Mutations in a minibinder designed against Negativicoccus TsaE

The target was TsaE from Negativicoccus, a protein of tRNA threonylcarbamoyladenosine biosynthesis. The site comprised an exposed β-strand and the neighbouring helices and loops. All structures and outcomes described here were predicted by a model, and none was measured in an experiment.

Target sequence: MKQQAVFITKGQEETRRLGTIFARHAYDGLYLALAGDLGAGKTQLAKGVAQGLGITGEVTSPTFTILHEYDAEPLAFHHFDLYRLESAAELSNIGFEEFGREGVTLVEWADKFLEELPRHAVQVEMHKQDEMTREIIVRAQDKKAQQWLEEVAADVARA

Starting binder sequence, 76 residues: PPPLVPAADIYAFIARELRRFLAAVARLPEEEREHHPRVAPVEFRVLDPGGDKVTPLRATFRAFAGGWTLDLDLLR

The two are predicted to dock like this:
């Protein structure tokens, strides 16, 4: 069972493409906890996941929205960005636990409140190595997430 | 004044507001829905589980031919 994988991307389009692969193998309950500094590519990965779930993104709102909820088939998509939250207490005030129970959940800035993440969360650490290069370290502790990671890694190797 | 919603009820409140929004969209001609996406902001306040703090939020529903979206914004 694959507990960790490292992906290297060159440019925003490759990072978005990786996101589409994450979504291609998604399962009900996939929970992606993204960590990384500004410019590490979190939003590009999130856009790729949304795209891979069939979400067009035709209508977009300002960039500081805490939750984007999408009516997607067969899996709903919950996109959180915790950047503007000041305390863990505010998570309950936005329905964080309830929105994250089913479908696919992706949380940007998830490392701000690590103790609030579900145990089955897939940890995604994103590091900018240079202007074009991103290192994306994915860790899965739960058996279903490890199977997902194995499928993702095999898919990426085939490209 | 914007409604005050206990934190435990926020998911149910949003679901009711979504249902109201989609019903209003369903009253529109399908041609209008495709060319003029419906957008409806709903402001509300959440009372935290401790009962001490109030968090102002805005739920913005958008409908288009292929479905709908919700954006939830923190207002402070």
């Amino acid at each position: 069972m694959k507990q960790q994988a490292v992906f290297i991307t060159k440019g925003q389009e490759e990072t978005r493409r990786l996101g589409t692969i994450f979504a291609r193998h998604a399962y009900d309950g996939l929970y992606l906890a993204l960590a990384g500094d500004l410019g590490a590519g979190k939003t590009q990965l999130a856009k790729g996941v949304a795209q891979g779930l069939g979400i067009t993104g035709e209508v977009t709102s300002p960039t500081f929205t805490i939750l984007h909820e999408y009516d997607a088939e067969p899996l709903a998509f919950h996109h959180f960005d915790l950047y503007r939250l000041e305390s863990a207490a505010e998570l309950s005030n936005i329905g964080f636990e309830e929105f994250g129970r089913e479908g696919v959940t992706l949380v940007e800035w998830a490392d701000k409140f690590l103790e609030e993440l579900p145990r089955h969360a897939v940890q995604v650490e994103m590091h900018k190595q240079d202007e074009m290069t991103r290192e994306i370290i994915v860790r899965a502790q739960d058996k279903k997430a490890q199977q997902w990671l194995e499928e993702v890694a095999a898919d990426v190797a085939r490209a | 004044p914007p409604p005050l919603v206990p934190a435990a009820d926020i998911y149910a409140f949003i679901a009711r507001e979504l249902r109201r929004f989609l019903a209003a969209v369903a009253r529109l001609p399908e041609e209008e829905r495709e060319h003029h996406p419906r957008v409806a902001p709903v402001e509300f306040r959440v009372l935290d589980p401790g009962g001490d703090k109030v968090t102002p939020l805005r739920a913005t529903f958008r409908a288009f031919a292929g479905g709908w979206t919700l954006d939830l914004d923190l207002l402070r």

In the starting complex, the binder's fourth strand paired with the target strand through backbone hydrogen bonds, and its first helix lay against target Ile94, Glu98 and Phe99. Each candidate carried one mutation and was compared with the reference, meaning the best design up to that point, initially the starting binder.

With L74R, in the binder's fourth strand, computed binding went down sharply. Leu74 had rested against target Ile66 and made a backbone hydrogen bond to target Arg84, whereas the candidate could not be placed on the target with confidence. Arginine probably suited neither the nonpolar isoleucine nor the nearby positive charge.

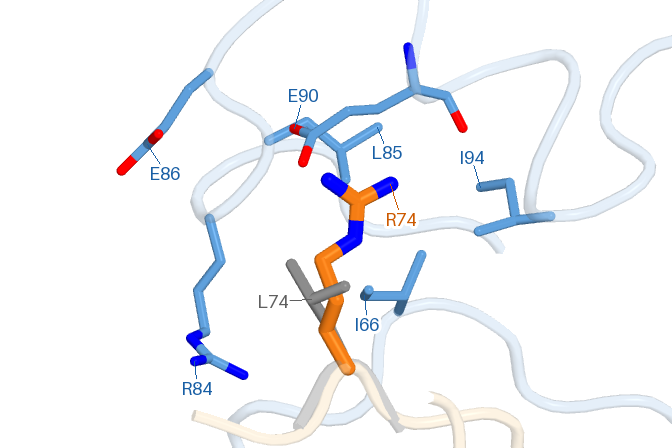
L74R laid onto the reference pose near target Ile66, Arg84 and Glu90, with the old side chain in gray, the new one in orange and target residues in blue. Dashes in these pictures mark polar contacts in a single prediction; the description keeps to bonds found in a majority of the models.

R76K, at the binder's C-terminus, was inferior by the score. Arg76 had formed salt bridges with target Glu86 and Glu90 and hydrogen bonds with target Arg84, despite their like charges. Lysine kept the charge but gave no reliable binding arrangement, suggesting that the reach and multiple hydrogen-bond donors of arginine mattered.

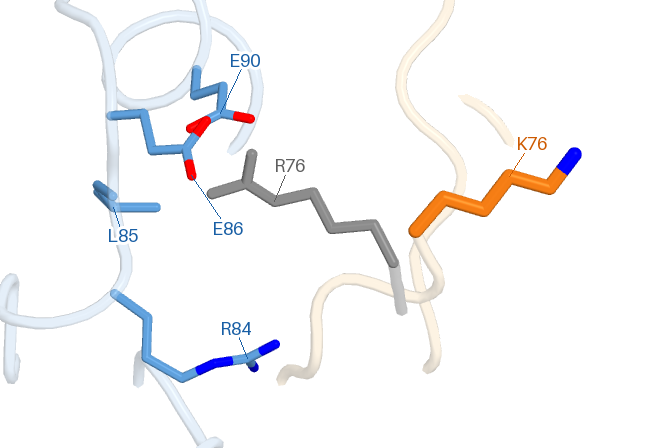
R76K beside target Arg84, Leu85, Glu86 and Glu90.

In the first helix, I10V left computed binding about the same, and the reference was retained. Ile10 had touched target Ile94, while valine touched both Ile94 and Asn93. The position apparently tolerated a branched nonpolar side chain one carbon smaller.

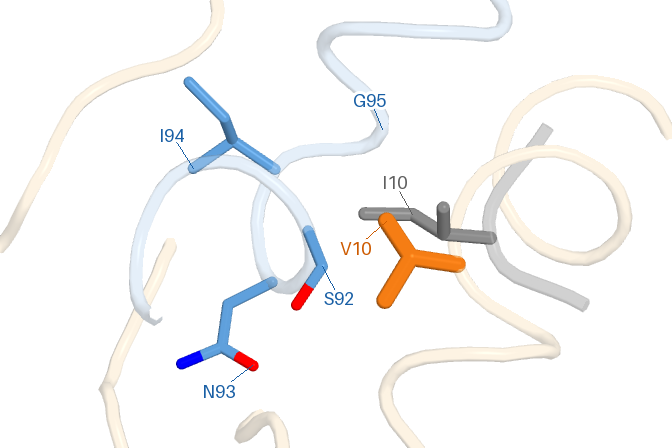
I10V with target Ser92, Asn93, Ile94 and Gly95.

L74E made the binder far less likely to bind, by the model. The leucine's contacts with target Ile66 and Arg84 gave way to an uncertain placement of the whole binder. Although glutamate can pair with arginine, here it would presumably have put a charge against Ile66, not far from the target's acidic Glu90.

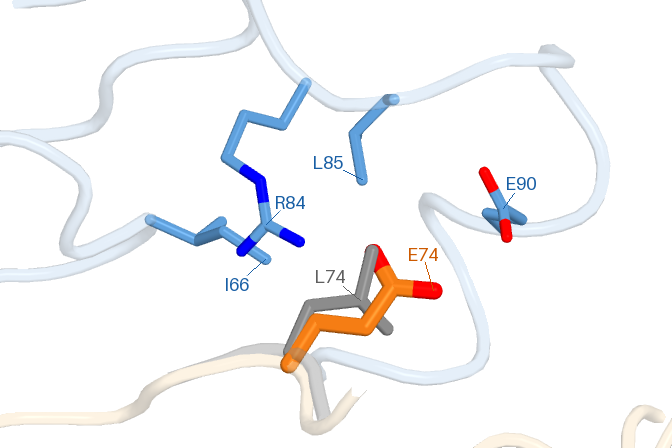
L74E superimposed on the reference pose, with target Ile66, Arg84, Leu85 and Glu90.

The L74K candidate was far inferior by the score. Again, no dependable complex was predicted once the leucine facing target Ile66 was gone. Since both signs of charge fared badly, the likely cause was the loss of a hydrophobic contact, together with the cost of withdrawing a charged group from water.

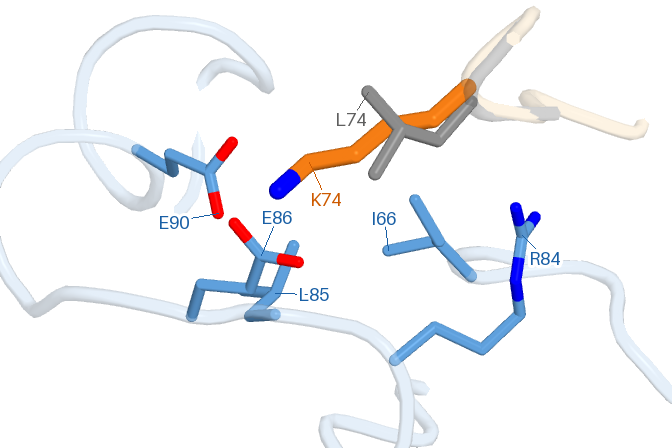
L74K superimposed on the reference pose, with target Ile66, Arg84, Glu86 and Glu90.

Computed binding was essentially unchanged by D71K, in the fourth strand, and the mutation was not kept. Binder Asp71 had contacted target Thr65 and hydrogen-bonded to target His68; lysine preserved only the Thr65 contact. Binder Trp68 and Leu70 also stopped packing against target Glu69. Neither the negative charge nor the bond to His68 appeared essential.

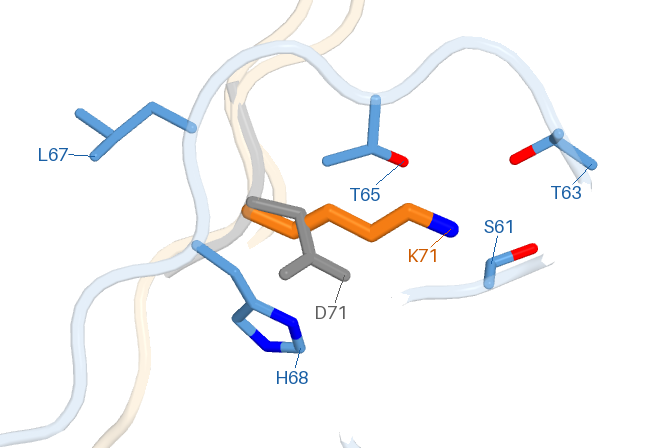
D71K near target Thr65, Leu67 and His68.

D71H likewise scored level with the reference and was set aside. Histidine stayed against target Thr65 without the aspartate's bond to His68, and binder Trp68 lost its backbone pairing with the target's own Asp71. The contacts did not reveal why these losses had so little effect.

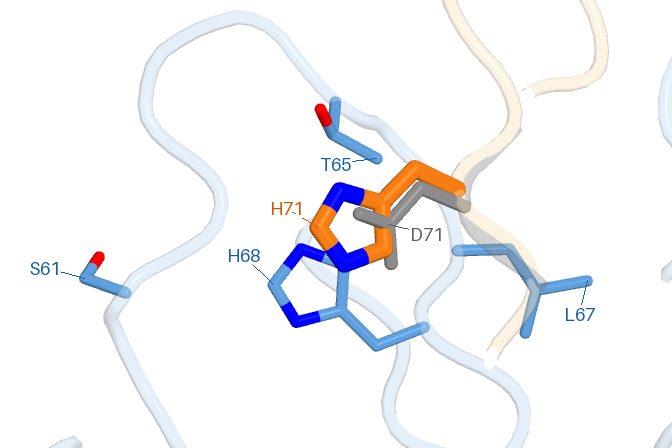
D71H near target Ser61, Thr65, Leu67 and His68.

Computed binding went up with I10T, and this candidate became the reference. Threonine maintained the isoleucine's contact with target Ile94 and added a hydrogen bond to the backbone of target Asn93, against which binder Ala7 now also settled. Threonine resembles valine in size and branching, and valine had made no appreciable difference, so the hydroxyl group was the probable source of the gain.

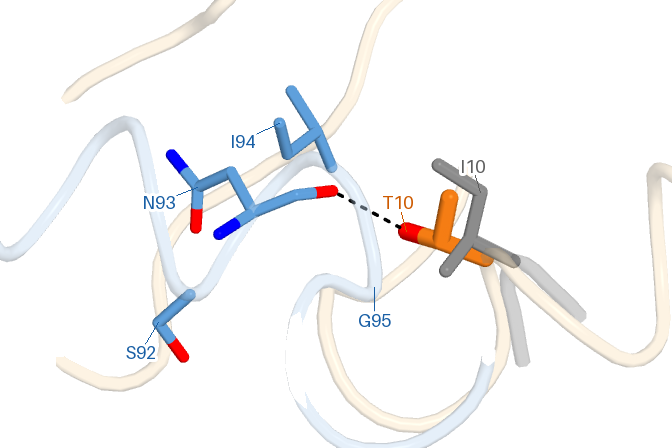
I10T with target Ser92, Asn93, Ile94 and Gly95.

L57F, in the third strand, was about as likely to bind as the new reference, by the model, and was not carried forward. Leu57 had contacted target Ile94, and phenylalanine reached Ile66 as well. However, binder Thr55 lost its hydrogen bond to target Asn93, and binder Leu70 its contact with target Phe99. These losses may have offset the wider reach of the ring.

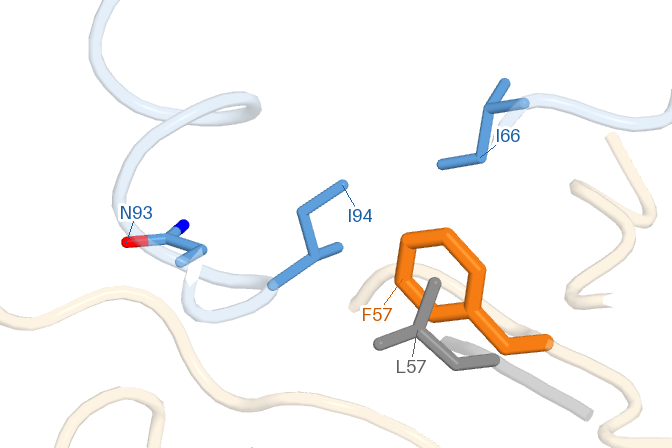
L57F with target Ile66, Asn93 and Ile94.

Y11I, in the first helix, lowered computed binding. Tyr11 had lain against target Glu98 and Phe99, and isoleucine touched both, along with Gly95. Elsewhere, binder Ile14 parted from target Phe99, and the hydrogen bond from binder Thr55 to target Asn93 disappeared. A flat aromatic ring may have seated the helix better than a shorter, branched side chain could.

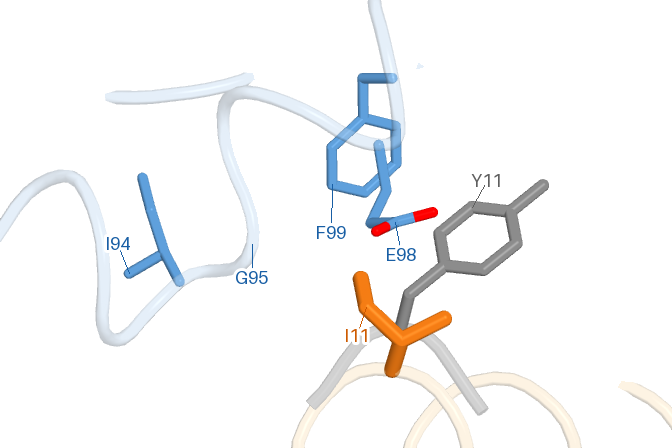
Y11I against target Ile94, Gly95, Glu98 and Phe99.

D71Q was superior by the score and joined I10T in the reference. Where aspartate had hydrogen-bonded to target His68, glutamine bonded to target Thr65 and lay against both residues. Binder Arg76 gave up a hydrogen bond to the backbone of target Arg84. Lysine and histidine had also removed the negative charge without benefit, albeit before I10T, so the gain was more plausibly due to the length and hydrogen bonding of the amide side chain.

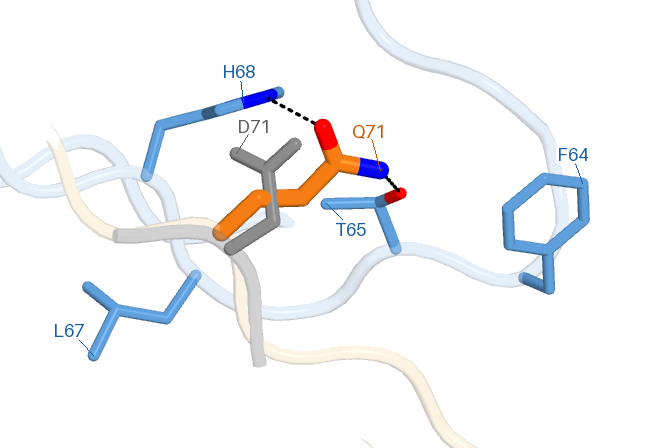
D71Q with target Phe64, Thr65, Leu67 and His68.

By the model, T69F in the fourth strand made binding less likely. Binder Thr69 had contacted target Tyr70, and phenylalanine contacted both Tyr70 and His68, so the contacts alone did not explain the decline. One possibility was that threonine, which favors β-strands, better supported the conformation needed for pairing.

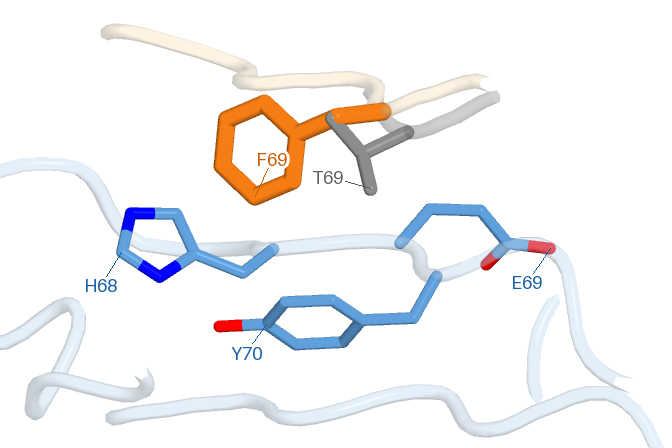
T69F beside target His68, Glu69 and Tyr70.

L18Q, in the first helix, raised computed binding and was added to the reference alongside I10T and D71Q. Neither leucine nor glutamine made a persistent contact with the target. The effect may have been indirect, perhaps through the way the helix sat on the rest of the binder, but the interface offered no explanation.

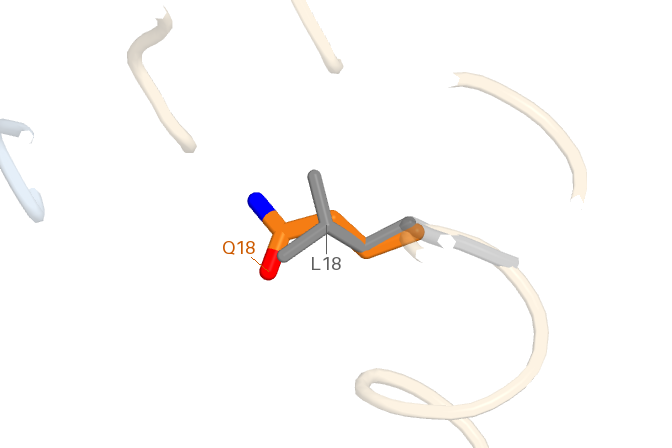
L18Q, with no target residue close enough to be drawn.

Y11F made no appreciable difference to computed binding, and tyrosine stayed in the reference. Phenylalanine met target Glu98 and Phe99 just as tyrosine had. Taken with the decline for isoleucine, this suggested that the aromatic ring did the useful work at this position and that the hydroxyl was dispensable.

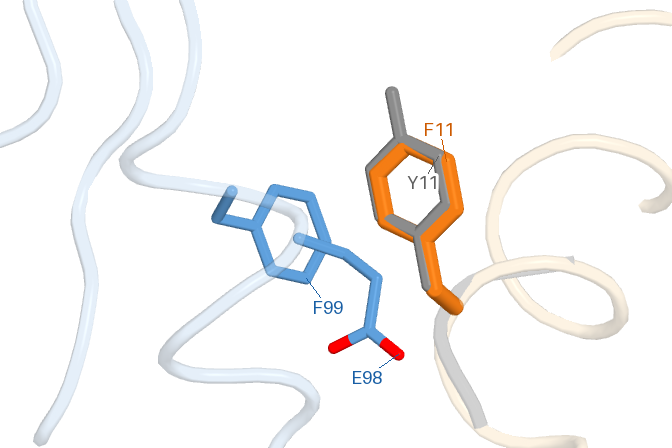
Y11F against target Glu98 and Phe99.

The L47S candidate, mutated in the second strand, was comparable to the reference by the score and was not adopted. Both leucine and serine only grazed target Asn93, although binder Leu72 lost its contact with target Ile94 in the candidate. Position 47 seemed peripheral enough to accept a small polar residue.

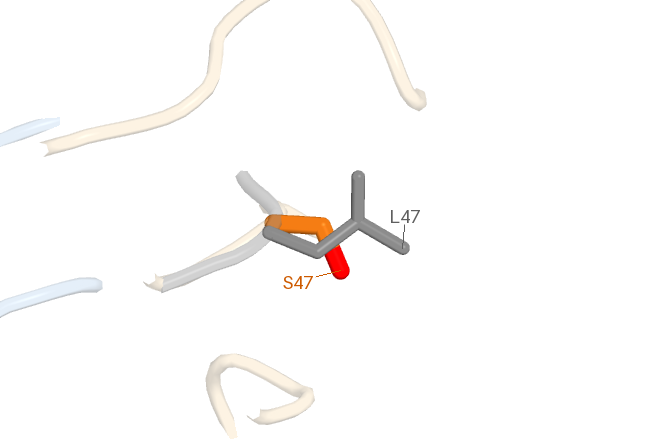
L47S, with no target residue near enough to appear.

Computed binding fell steeply with L72F, in the fourth strand. Leu72 had paired through its backbone with target Ile66 and Leu67 and nestled against those residues and Ile94. Phenylalanine retained all of this and reached target Phe99, while binder Thr10 lost its packing against target Asn93. These changes hardly accounted for so large a fall, though the ring may have been too bulky or rigid for the space between the target's strand and helices.

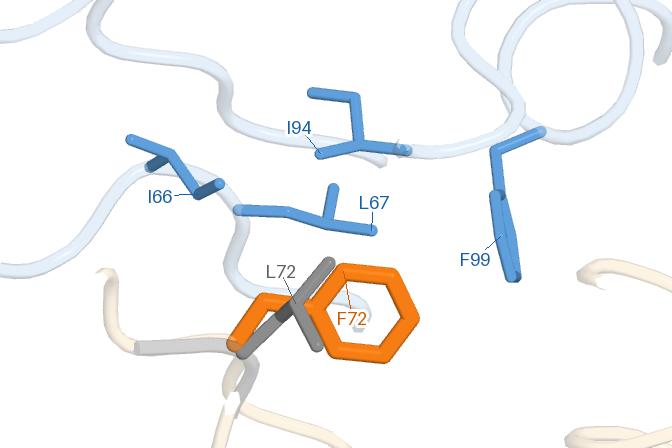
L72F among target Ile66, Leu67, Ile94 and Phe99.

T10I, which restored the starting residue, was inferior by the score. Isoleucine still touched target Ile94, but lacked both the threonine's packing against target Asn93 and its hydrogen bond to that residue's backbone. The reversal supported the inference that the hydroxyl was useful, now in a binder that also carried D71Q and L18Q.

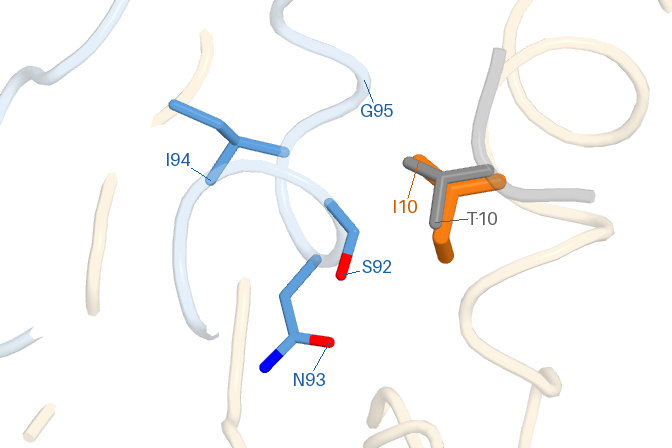
T10I with target Ser92, Asn93, Ile94 and Gly95.

With A15R, in the first helix, the binder was more likely to bind, by the model, and the candidate became the reference. Ala15 had made no lasting contact with the target. Arginine formed a salt bridge with target Glu69 and lay against target Phe99. Its length probably let it serve both purposes, covering some of the ring while bringing a positive charge to the carboxylate.

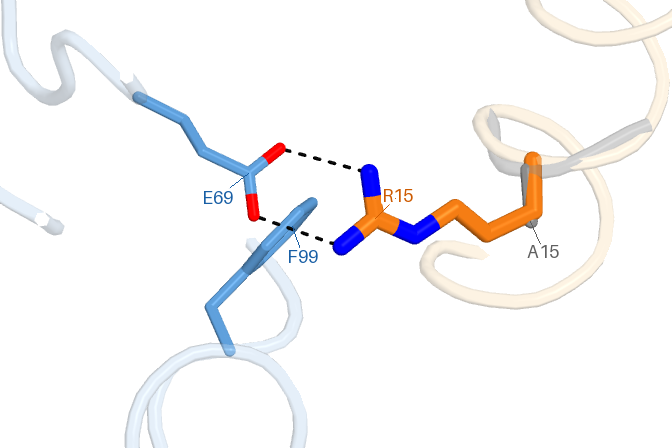
A15R with target Glu69 and Phe99.

R15I brought computed binding down, so arginine was retained. Isoleucine could not form the salt bridge with target Glu69 and only brushed Phe99. A new hydrogen bond from binder Asp48 to target Asn93 and a contact between binder Leu72 and target Leu67 did not compensate. As with alanine, a shorter nonpolar side chain appeared to lack the reach and charge that suited this position.

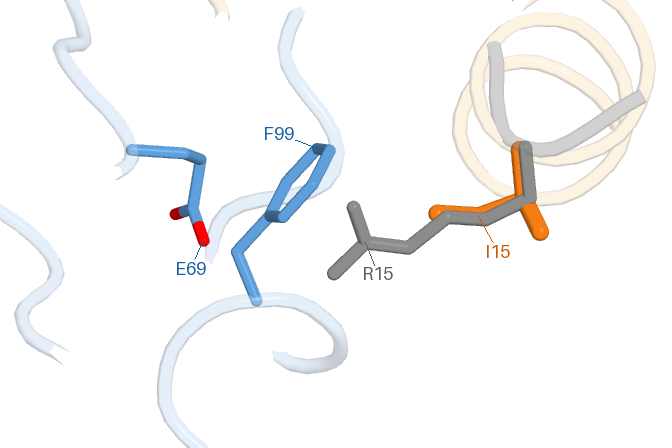
R15I with target Glu69 and Phe99.

The best design overall carried I10T, A15R, L18Q and D71Q. It was far superior to the starting binder by the score, and its interface was predicted with confidence.

Final binder sequence: PPPLVPAADTYAFIRREQRRFLAAVARLPEEEREHHPRVAPVEFRVLDPGGDKVTPLRATFRAFAGGWTLQLDLLR

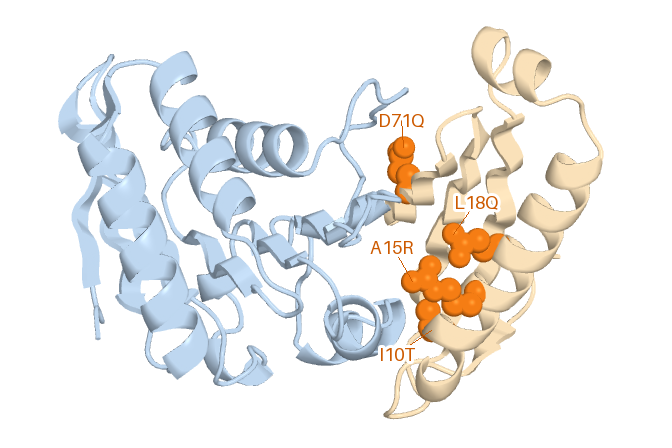
The whole final complex, with the target in pale blue, the binder in pale orange and the side chains that differ from the start as orange spheres.

Taken together, the predictions favored a binder that extended the target's sheet, with binder Trp68, Leu70, Leu72 and Leu74 making backbone hydrogen bonds along the target from Phe64 to Asp71. On this binder strand they favored leucine at 72 and 74, facing the hydrophobic surface around target Ile66 and Ile94, glutamine at 71 against target Thr65 and His68, and threonine over phenylalanine at 69. Beyond the strand, arginine at 76 was preferred beside target Glu86 and Glu90.

On the binder's helix, the predictions favored threonine at 10 to hydrogen-bond with the backbone of target Asn93, an aromatic ring at 11 against target Glu98 and Phe99, and arginine at 15 to pair with target Glu69. Glutamine was preferred to leucine at 18 without any steady target contact. The changes most strongly disfavored were a charge of either sign at binder position 74 and phenylalanine at 72. Touching more of the target was not sufficient, since phenylalanine at 57, 69 or 72 widened that residue's contacts without raising computed binding.